The target is a protein of the DUF6455 family from Paracoccaceae, and the sequence used here may represent a single domain of it. The binder is a nanobody (VHH) of 124 residues, numbered sequentially along the chain. All structures and binding outcomes come from computation, and none has been checked by experiment.

Target sequence: MTHPLGDIRHHFMLSQSMAKVIGADLAHAVHEGRLSQQDWSDAVTRCRGCDWAQACEDWLVAQGEADAAAPATCANAALFRRLAS

Starting nanobody: QVQLVESGGSLVQPGGSLRLSCAASGRIDDDYIVGWFRQAPGKEREFVAAILWVFGRTNYADSAKGRFTLSRDNTKNTVYLQMNSLKPDDTAVYYCAAAELGKNIRNYERYKYWGQGTQVTVSS

The two are predicted to dock like this:
Amino acid sequence: MTHPLGDIRHHFMLSQSMAKVIGADLAHAVHEGRLSQQDWSDAVTRCRGCDWAQACEDWLVAQGEADAAAPATCANAALFRRLAS
Amino acid sequence: QVQLVESGGSLVQPGGSLRLSCAASGRIDDDYIVGWFRQAPGKEREFVAAILWVFGRTNYADSAKGRFTLSRDNTKNTVYLQMNSLKPDDTAVYYCAAAELGKNIRNYERYKYWGQGTQVTVSS
């Protein structure tokens, strides 16, 4: 048994904030068929299992540089890299 | 639409403290950054500090670290910049600004909404 999942509302906001910081337009990805609702639900669930959530908040506000990419510590790093354009 | 109004700018002595306020007239969305910039005569607008609204996390310019504290009051849609250990170099017009969360949060060109500014003068 792993640790309990984090709060769903909190991790939904974290996942959305990460997408915004790295420039991944989620609405556009959904429109193009590159992201389903199930894909997004799975991503939020992966984020809820992430131990890095508090440091993630600090990372999000620290990104002053252009072309920031999702850090390797993000449970959804691969997804966000694929969605970023 | 967000309208921002700064207040609290004043004349203070070196080593003194001052608290600036920025009140937003509209609701600030969770995915917004609210920041403070300053501009001294003949200089470019300079990043001071920003707060990510949804999480209350802050980012400070090197010149502000350890001396300035940015905080928010969700119930009043207001941010506060507490400035301690003020120095003459802090003399500037301080501007409150807001933008959607994204890249380059320290670049003033990213910010859509601006207040009119409040003058801070640090002099003996």
């Amino acid at each position: 048994m792993t640790h309990p999942l984090g709060d769903i509302r909190h991790h939904f906001m974290l996942s959305q904030s990460m997408a915004k910081v790295i420039g991944a337009d989620l609405a556009h990805a959904v429109h193009e068929g590159r992201l389903s609702q199930q894909d997004w639900s799975d991503a939020v669930t992966r984020c809820r299992g992430c131990d890095w959530a508090q440091a993630c908040e600090d990372w999000l506000v620290a990104q002053g540089e252009a072309d920031a990419a999702a850090p390797a510590t993000c449970a959804n790093a691969a997804l966000f890299r694929r969605l970023a354009s | 639409q967000v309208q921002l109004v700064e207040s609290g700018g004043s004349l203070v002595q070196p080593g003194g403290s001052l608290r600036l306020s920025c009140a937003a007239s509209g609701r600030i969305d969770d995915d917004y950054i609210v920041g403070w910039f300053r501009q001294a005569p003949g200089k470019e607008r300079e990043f001071v500090a920003a707060i990510l609204w949804v999480f209350g996390r802050t980012n400070y310019a090197d010149s502000a670290k350890g001396r300035f504290t940015l905080s928010r009051d969700n119930t009043k849609n207001t941010v506060y910049l507490q400035m301690n250990s003020l120095k003459p170099d802090d003399t500037a017009v301080y501007y409150c600004a807001a933008a959607e969360l994204g890249k380059n949060i320290r670049n003033y060109e990213r910010y859509k909404y601006w207040g009119q500014g409040t003058q801070v003068t640090v002099s003996s």

The site on the target spans two helical stretches and neighboring loops. One stretch presents R9, H10, M13, L14, Q16, S17, K20 and V21, with G23 in the loop beyond it. The other presents Q54, E57, D58, L60, V61 and A62 and leads into a loop running from Q63 to D67.

In the starting model, the binder's CDR1 places D30 against target M13 and pairs D31 with target K20. CDR2 reaches both helical stretches through L52, V54, F55, R57 and N59. From CDR3, L101, K103 and I105 meet the target around V21, V61 and D67. Each variant is built from and compared with the parent sequence, meaning the highest-ranked design up to that point. Substitutions always refer to the binder.

G102S, in CDR3, leaves predicted binding essentially unchanged. The glycine only grazes target K20, V21 and Q63, and the serine is similarly peripheral to K20 and V21. Binder R106 picks up a contact with target G64, but the added hydroxyl finds no evident partner. The parent sequence keeps its glycine.

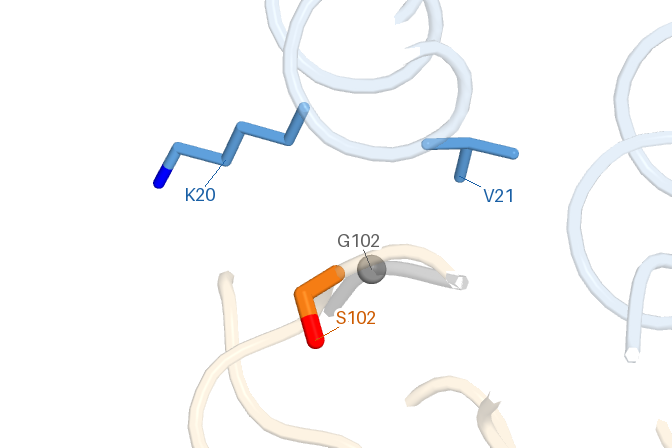
G102S near target K20 and V21, with the old side chain in gray, the new one in orange and target residues in blue. The close-ups each come from a single predicted structure, whose polar contacts are dashed; the text follows the consensus of the predictions, so the two can differ.

L52F+V54Y, in CDR2, ranks better than the parent sequence. F52 rests against target V61, as the leucine did. The valine at 54 touched only target M13, whereas the tyrosine also reaches H10 and forms a hydrogen bond with it. Nearby contacts rearrange: binder F55 trades target M13 for S17, L101 gains target K20, and I105 leaves target V61. The longer reach of tyrosine is a plausible source of the gain, although this variant cannot separate the two substitutions. Both are carried forward.

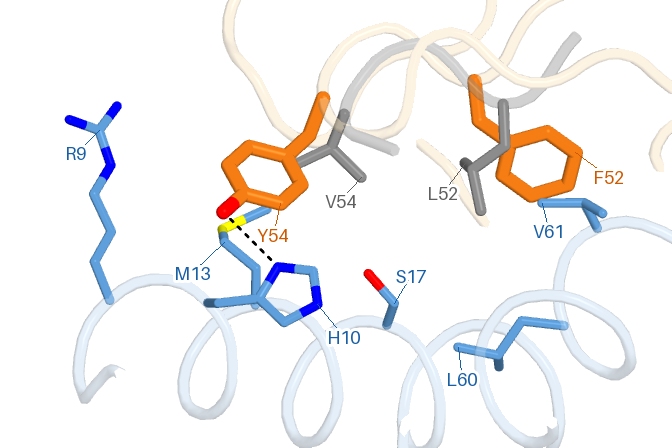
L52F+V54Y with target R9, H10, M13, S17, L60 and V61.

With D30G, in CDR1, predicted affinity falls. In the parent sequence, the aspartate forms a salt bridge with target R9 and lies against M13. Glycine has no side chain for either role and only brushes M13, and the hydrogen bond from binder Y54 to target H10 also disappears. Loss of the charge pair probably contributes, and glycine may also loosen the loop. D30 is retained.

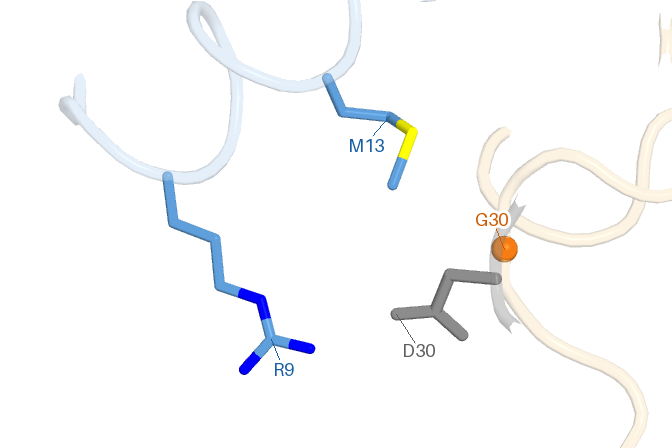
D30G beside target R9 and M13.

Y54H ranks far lower. Histidine still contacts target M13 but neither touches nor hydrogen-bonds to H10, and binder D30 loses its salt bridge with target R9. An aromatic ring alone thus seems insufficient here, perhaps because the smaller, more polar imidazole cannot span the surface that tyrosine covers. The substitution is discarded.

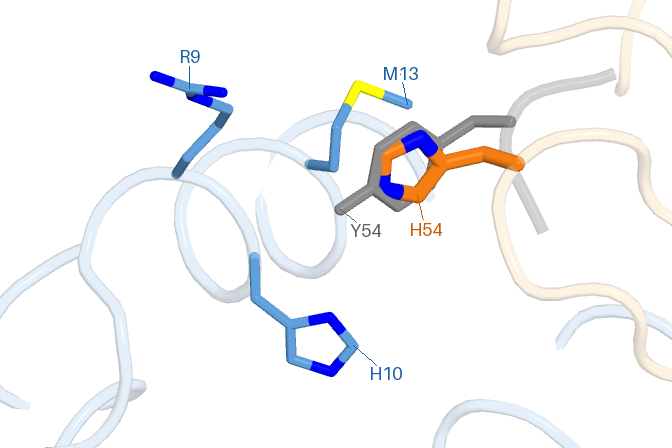
Y54H with target R9, H10 and M13.

Predicted binding is much weaker for F55S. The phenylalanine sits between the two helical stretches, touching target H10, L14 and S17 on one side and E57 and L60 on the other. The serine variant cannot be placed reliably on the target, so its contacts are unknown. A small polar side chain would presumably leave this partly hydrophobic space unfilled, and F55 stays.

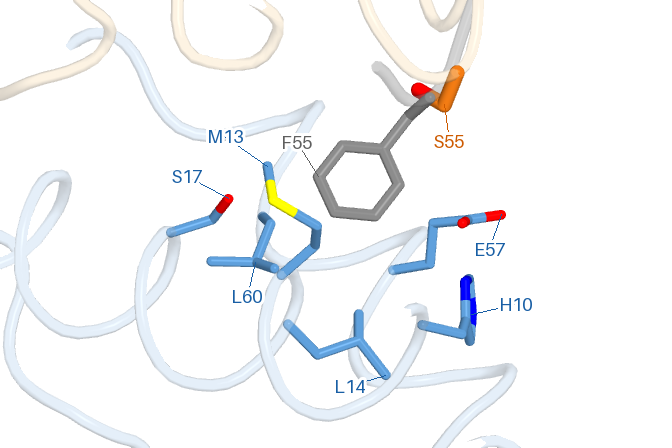
F55S laid onto the parent's pose, with target H10, M13, L14, S17, E57 and L60.

R57H, also in CDR2, ranks far worse. Binder R57 forms salt bridges with target E57 and D58 while lying along V61. The histidine variant yields no dependable model of the complex. Histidine is shorter and mostly uncharged at neutral pH, which likely makes it a poor partner for this acidic patch. The arginine is kept.

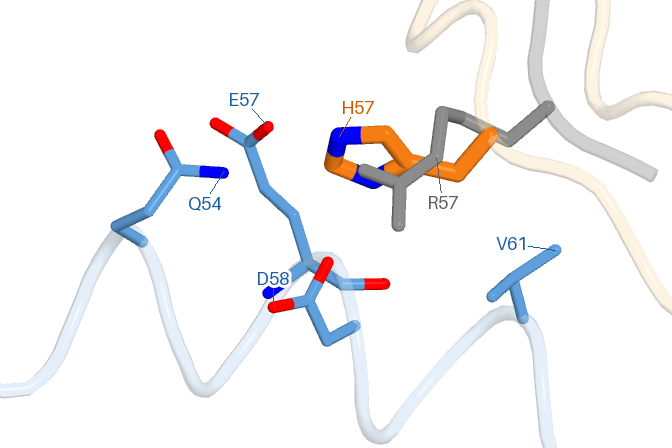
R57H with target Q54, E57, D58 and V61.

N59V lowers predicted affinity. The binder's asparagine hydrogen-bonds to the target backbone at V61, A62 and Q63, where the helix gives way to a loop. Valine has no polar side-chain atoms and makes only glancing contact with V61. In CDR3, binder L101 and K103 also lose contact with target K20 and G23, respectively. The exposed backbone appears to favor a hydrogen-bonding partner, and N59 remains.

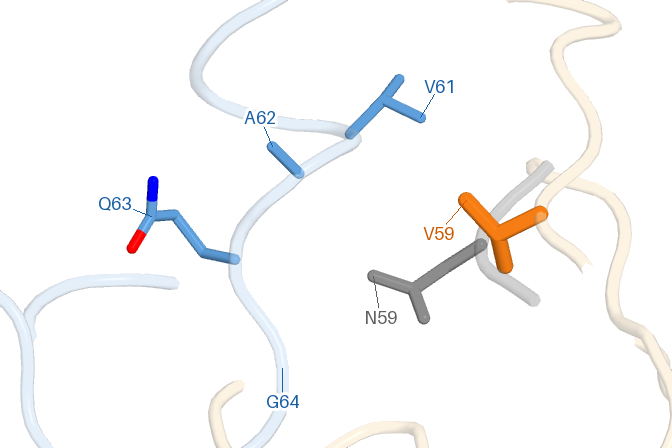
N59V next to target V61, A62, Q63 and G64.

Y54L ranks below the parent sequence. Leucine preserves the contact with target M13 but gives up both the packing and the hydrogen bond at H10. Binder N59 also loses its bond to the target backbone at A62. New contacts elsewhere, including binder F52 with target S17, apparently do not compensate, and the variant is set aside.

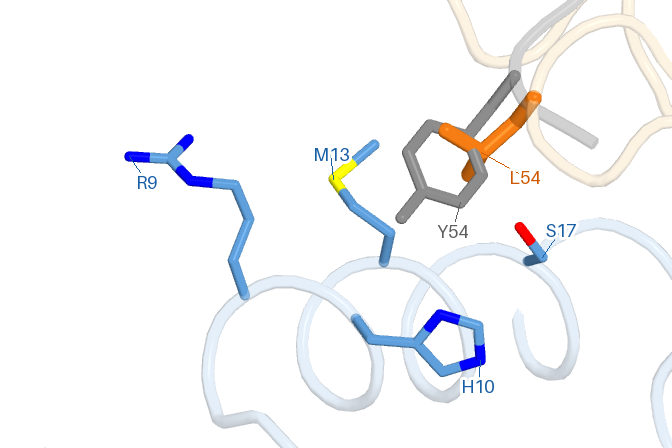
Y54L with target R9, H10, M13 and S17.

For Y54I, predicted affinity falls sharply. Like leucine, isoleucine reaches only target M13, but here the neighboring binder F55 loses target H10 as well. Branching close to the backbone may disturb this part of CDR2, which could explain why isoleucine fares worse than its isomer. The parent sequence keeps Y54.

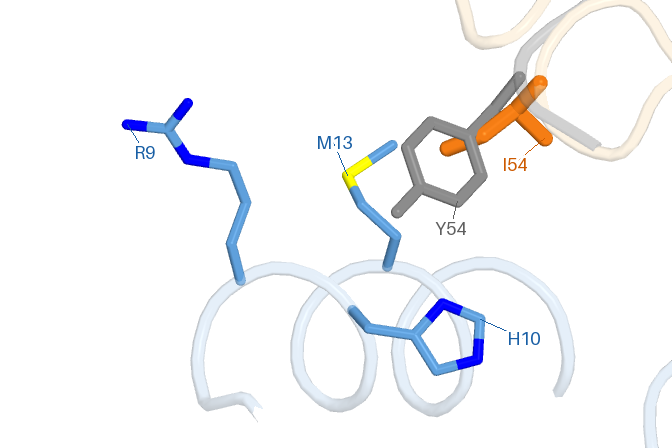
Y54I with target R9, H10 and M13.

F52V+F55K ranks much lower. In the parent sequence, F52 covers target V61 and F55 fills the space bounded by target H10, L14, S17, E57 and L60. No trustworthy binding arrangement emerges for the variant. It shrinks one hydrophobic side chain and puts a charge in place of the other. The F55S result suggests that losing F55 could be enough, but the individual effects are unresolved. Neither substitution is adopted.

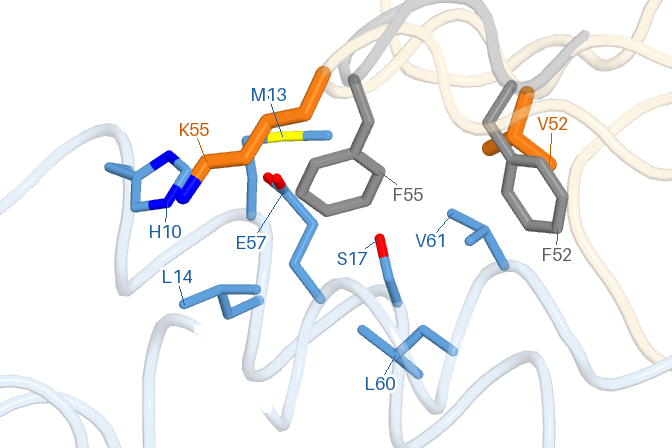
F52V+F55K laid onto the parent's pose, with target H10, M13, L14, S17, E57, L60 and V61.

K103L, in CDR3, gives weaker predicted binding. The lysine contacts target I22, G23 and A66 and hydrogen-bonds to the A66 backbone. Leucine touches V21 instead, and in CDR2, Y54 and N59 lose their hydrogen bonds to target H10 and A62, respectively. A long side chain with a polar tip seems better suited to reaching these target loops, so K103 is retained.

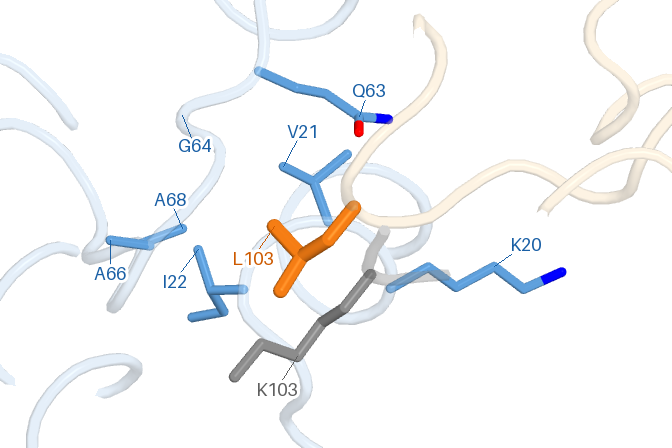
K103L with target K20, V21, I22, Q63, G64, A66 and A68.

N59Y+K103S ranks far worse. It replaces the asparagine that bonds to the target backbone from V61 to Q63 and the lysine that bonds to it at A66. The resulting complex is too uncertain for contacts to be assigned. Tyrosine may be too bulky and serine too short, but either or both could be responsible. The parent sequence is unchanged.

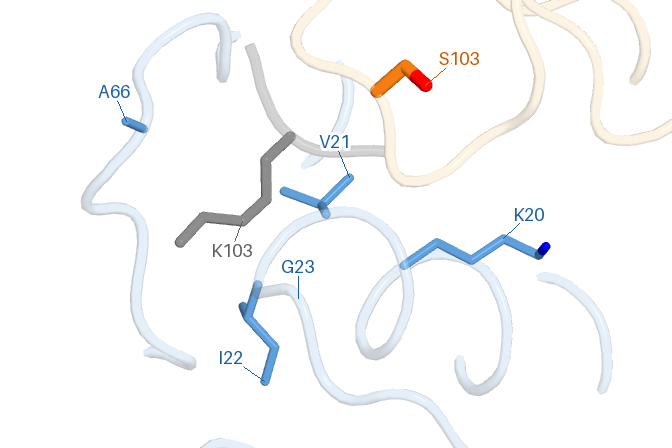
K103S from the N59Y+K103S variant, laid onto the parent's pose, with target K20, V21, I22, G23 and A66.

With N104R, in CDR3, predicted affinity rises. The asparagine lay against target A66 and hydrogen-bonded to its backbone, whereas the arginine forms a salt bridge with target D67. This target loop carries two acidic residues, E65 and D67, so a long, positively charged side chain plausibly complements it better than a neutral amide. R104 joins F52 and Y54 in the parent sequence.

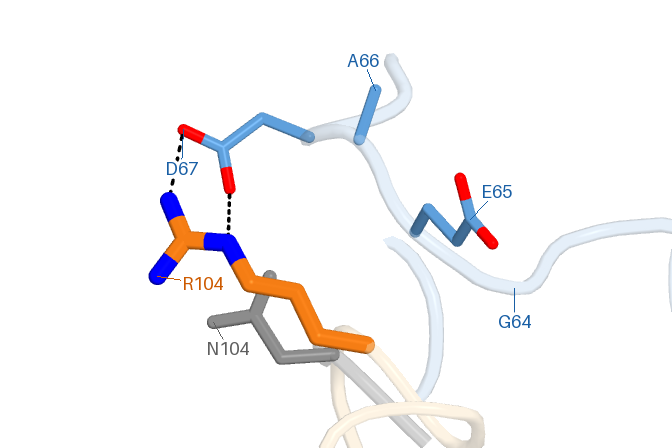
N104R with target G64, E65, A66 and D67.

Y54G ranks far below the updated parent sequence. Glycine removes the side chain that covers target H10 and M13 and hydrogen-bonds to H10, and modeling does not settle on a credible complex. Lost packing and a more flexible CDR2 are both possible causes. The tyrosine is kept.

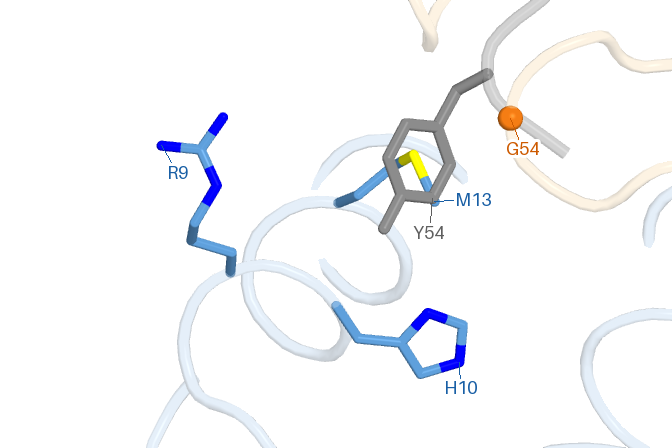
Y54G with target R9, H10 and M13.

Y54V+R104G produces much weaker predicted binding. Valine, the starting residue at 54, again touches only target M13. Glycine at 104 gives up the salt bridge with target D67 and merely skims G64, E65 and A66. Binder K103 and R106 also lose contact with target D67 and E65, respectively. Since two separate parts of the interface change together, the decline cannot be apportioned. Both substitutions are dropped.

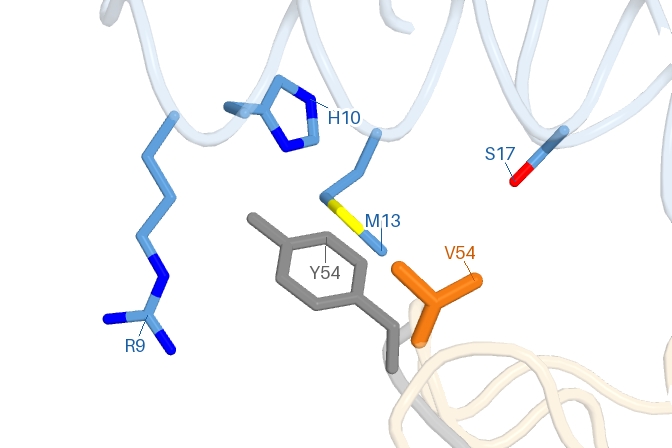
Y54V from the Y54V+R104G variant, with target R9, H10, M13 and S17.

Predicted affinity falls steeply with K103V. In the current parent sequence, the lysine touches target I22 and G23 and forms a salt bridge with D67. Valine makes no persistent contact with the target, and binder D31 loses its packing against target K20. Together with K103L, this suggests that position 103 benefits from length and charge that these hydrophobic residues lack. K103 stays.

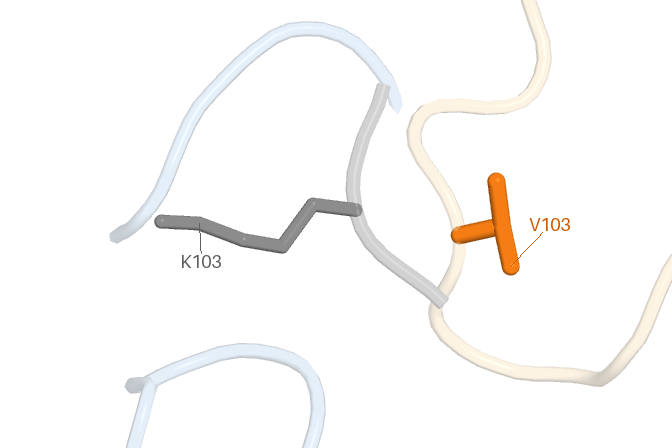
K103V with the parent binder laid onto the variant's pose, where no target residue is close enough to be drawn.

Y54R ranks worse. Arginine keeps the contact with target M13 but does not engage H10, despite its length and hydrogen-bonding capacity. The salt bridge between binder D30 and target R9 is also lost. A positive charge near R9 may be unfavorable, although the missing H10 contact, shared with the other modeled replacements, is the more general explanation. The variant is not carried forward.

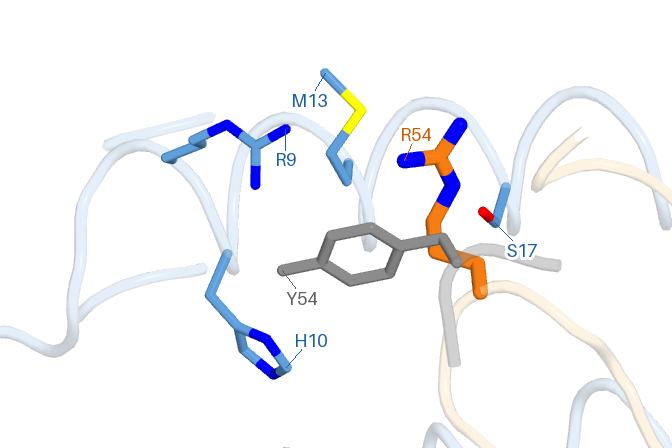
Y54R with target R9, H10, M13 and S17.

Predicted binding is far weaker with F55H. The phenylalanine contacts target H10, L14, S17 and E57, whereas the histidine variant has no reliably modeled position on the target. Although histidine preserves a flat ring, it is smaller and more polar. Along with the serine and lysine variants, it points to a need for hydrophobic bulk here, and F55 is retained.

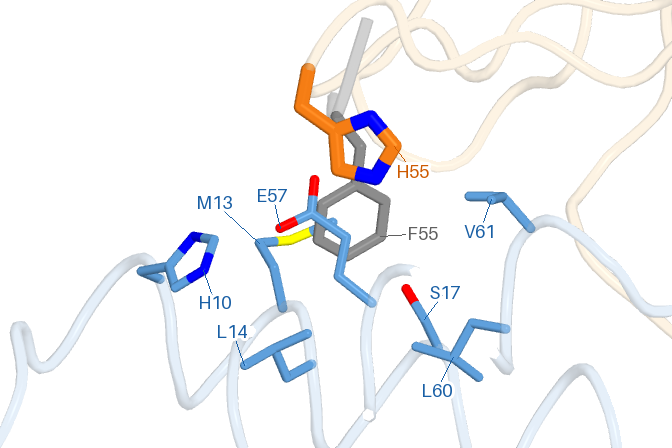
F55H laid onto the parent's pose, with target H10, M13, L14, S17, E57, L60 and V61.

I105F, in CDR3, ranks higher. The isoleucine engaged the target through a main-chain hydrogen bond with G64. Phenylalanine keeps that bond and adds packing against Q63 and G64, probably because a flat ring can lie close to the backbone at a glycine. Target K20 gains a salt bridge with binder E100 and a main-chain hydrogen bond with binder K103. Some contacts are lost, including those of binder K103 with target I22 and binder F55 with target S17. Binder Y54 also loses its hydrogen bond to target H10 while staying in contact with it. F105 is carried forward.

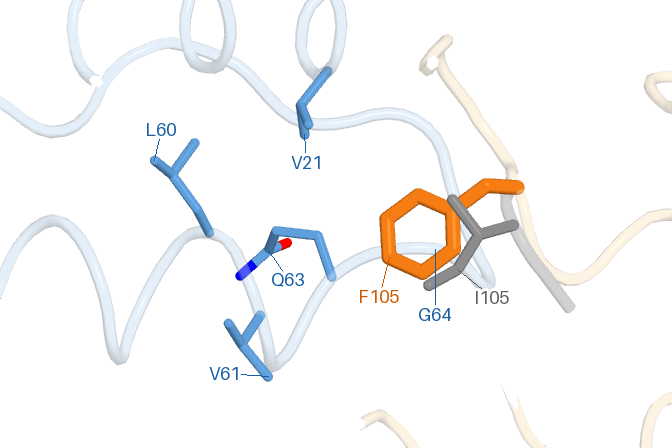
I105F with target V21, L60, V61, Q63 and G64.

The best design overall combines L52F+V54Y+N104R+I105F. It ranks far better than the starting nanobody, and its interface is predicted with confidence.

Final nanobody: QVQLVESGGSLVQPGGSLRLSCAASGRIDDDYIVGWFRQAPGKEREFVAAIFWYFGRTNYADSAKGRFTLSRDNTKNTVYLQMNSLKPDDTAVYYCAAAELGKRFRNYERYKYWGQGTQVTVSS

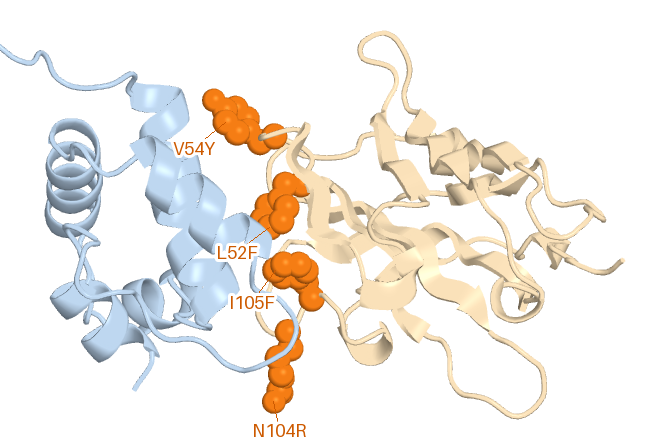
The final complex, with the target in pale blue, the binder in pale orange and side chains that differ from the start as orange spheres.

For this target, the predictions favor an aromatic center surrounded by complementary charges and backbone hydrogen bonds. In CDR2, the binder does best with phenylalanine at 55, between target H10, M13, L14 and E57, and with tyrosine at 54, covering target R9, H10 and M13. The reach of the tyrosine may matter more than its hydrogen bond, which the final model lacks. F52 covers target V61, but its contribution is never tested alone. Binder position 57 favors arginine opposite target E57 and D58, and position 59 favors asparagine against the backbone at the end of that helix.

In CDR3, the predictions favor lysine at 103, arginine at 104 to pair with target D67, and phenylalanine at 105 over target Q63 and G64. In CDR1, aspartate at 30 complements target R9. Binder D31, E100 and L101 gather around target K20, and binder R106 pairs with target E65, though none of these positions is varied. Position 102 accepts serine without predicted benefit.

The changes to avoid, by these predictions, are small or polar residues at 55, histidine in place of Y54, F55 or R57, and glycine, aliphatic residues or arginine at 54. Removing the charge at 30, or placing an aliphatic side chain at 59 or 103, is likewise expected to weaken binding.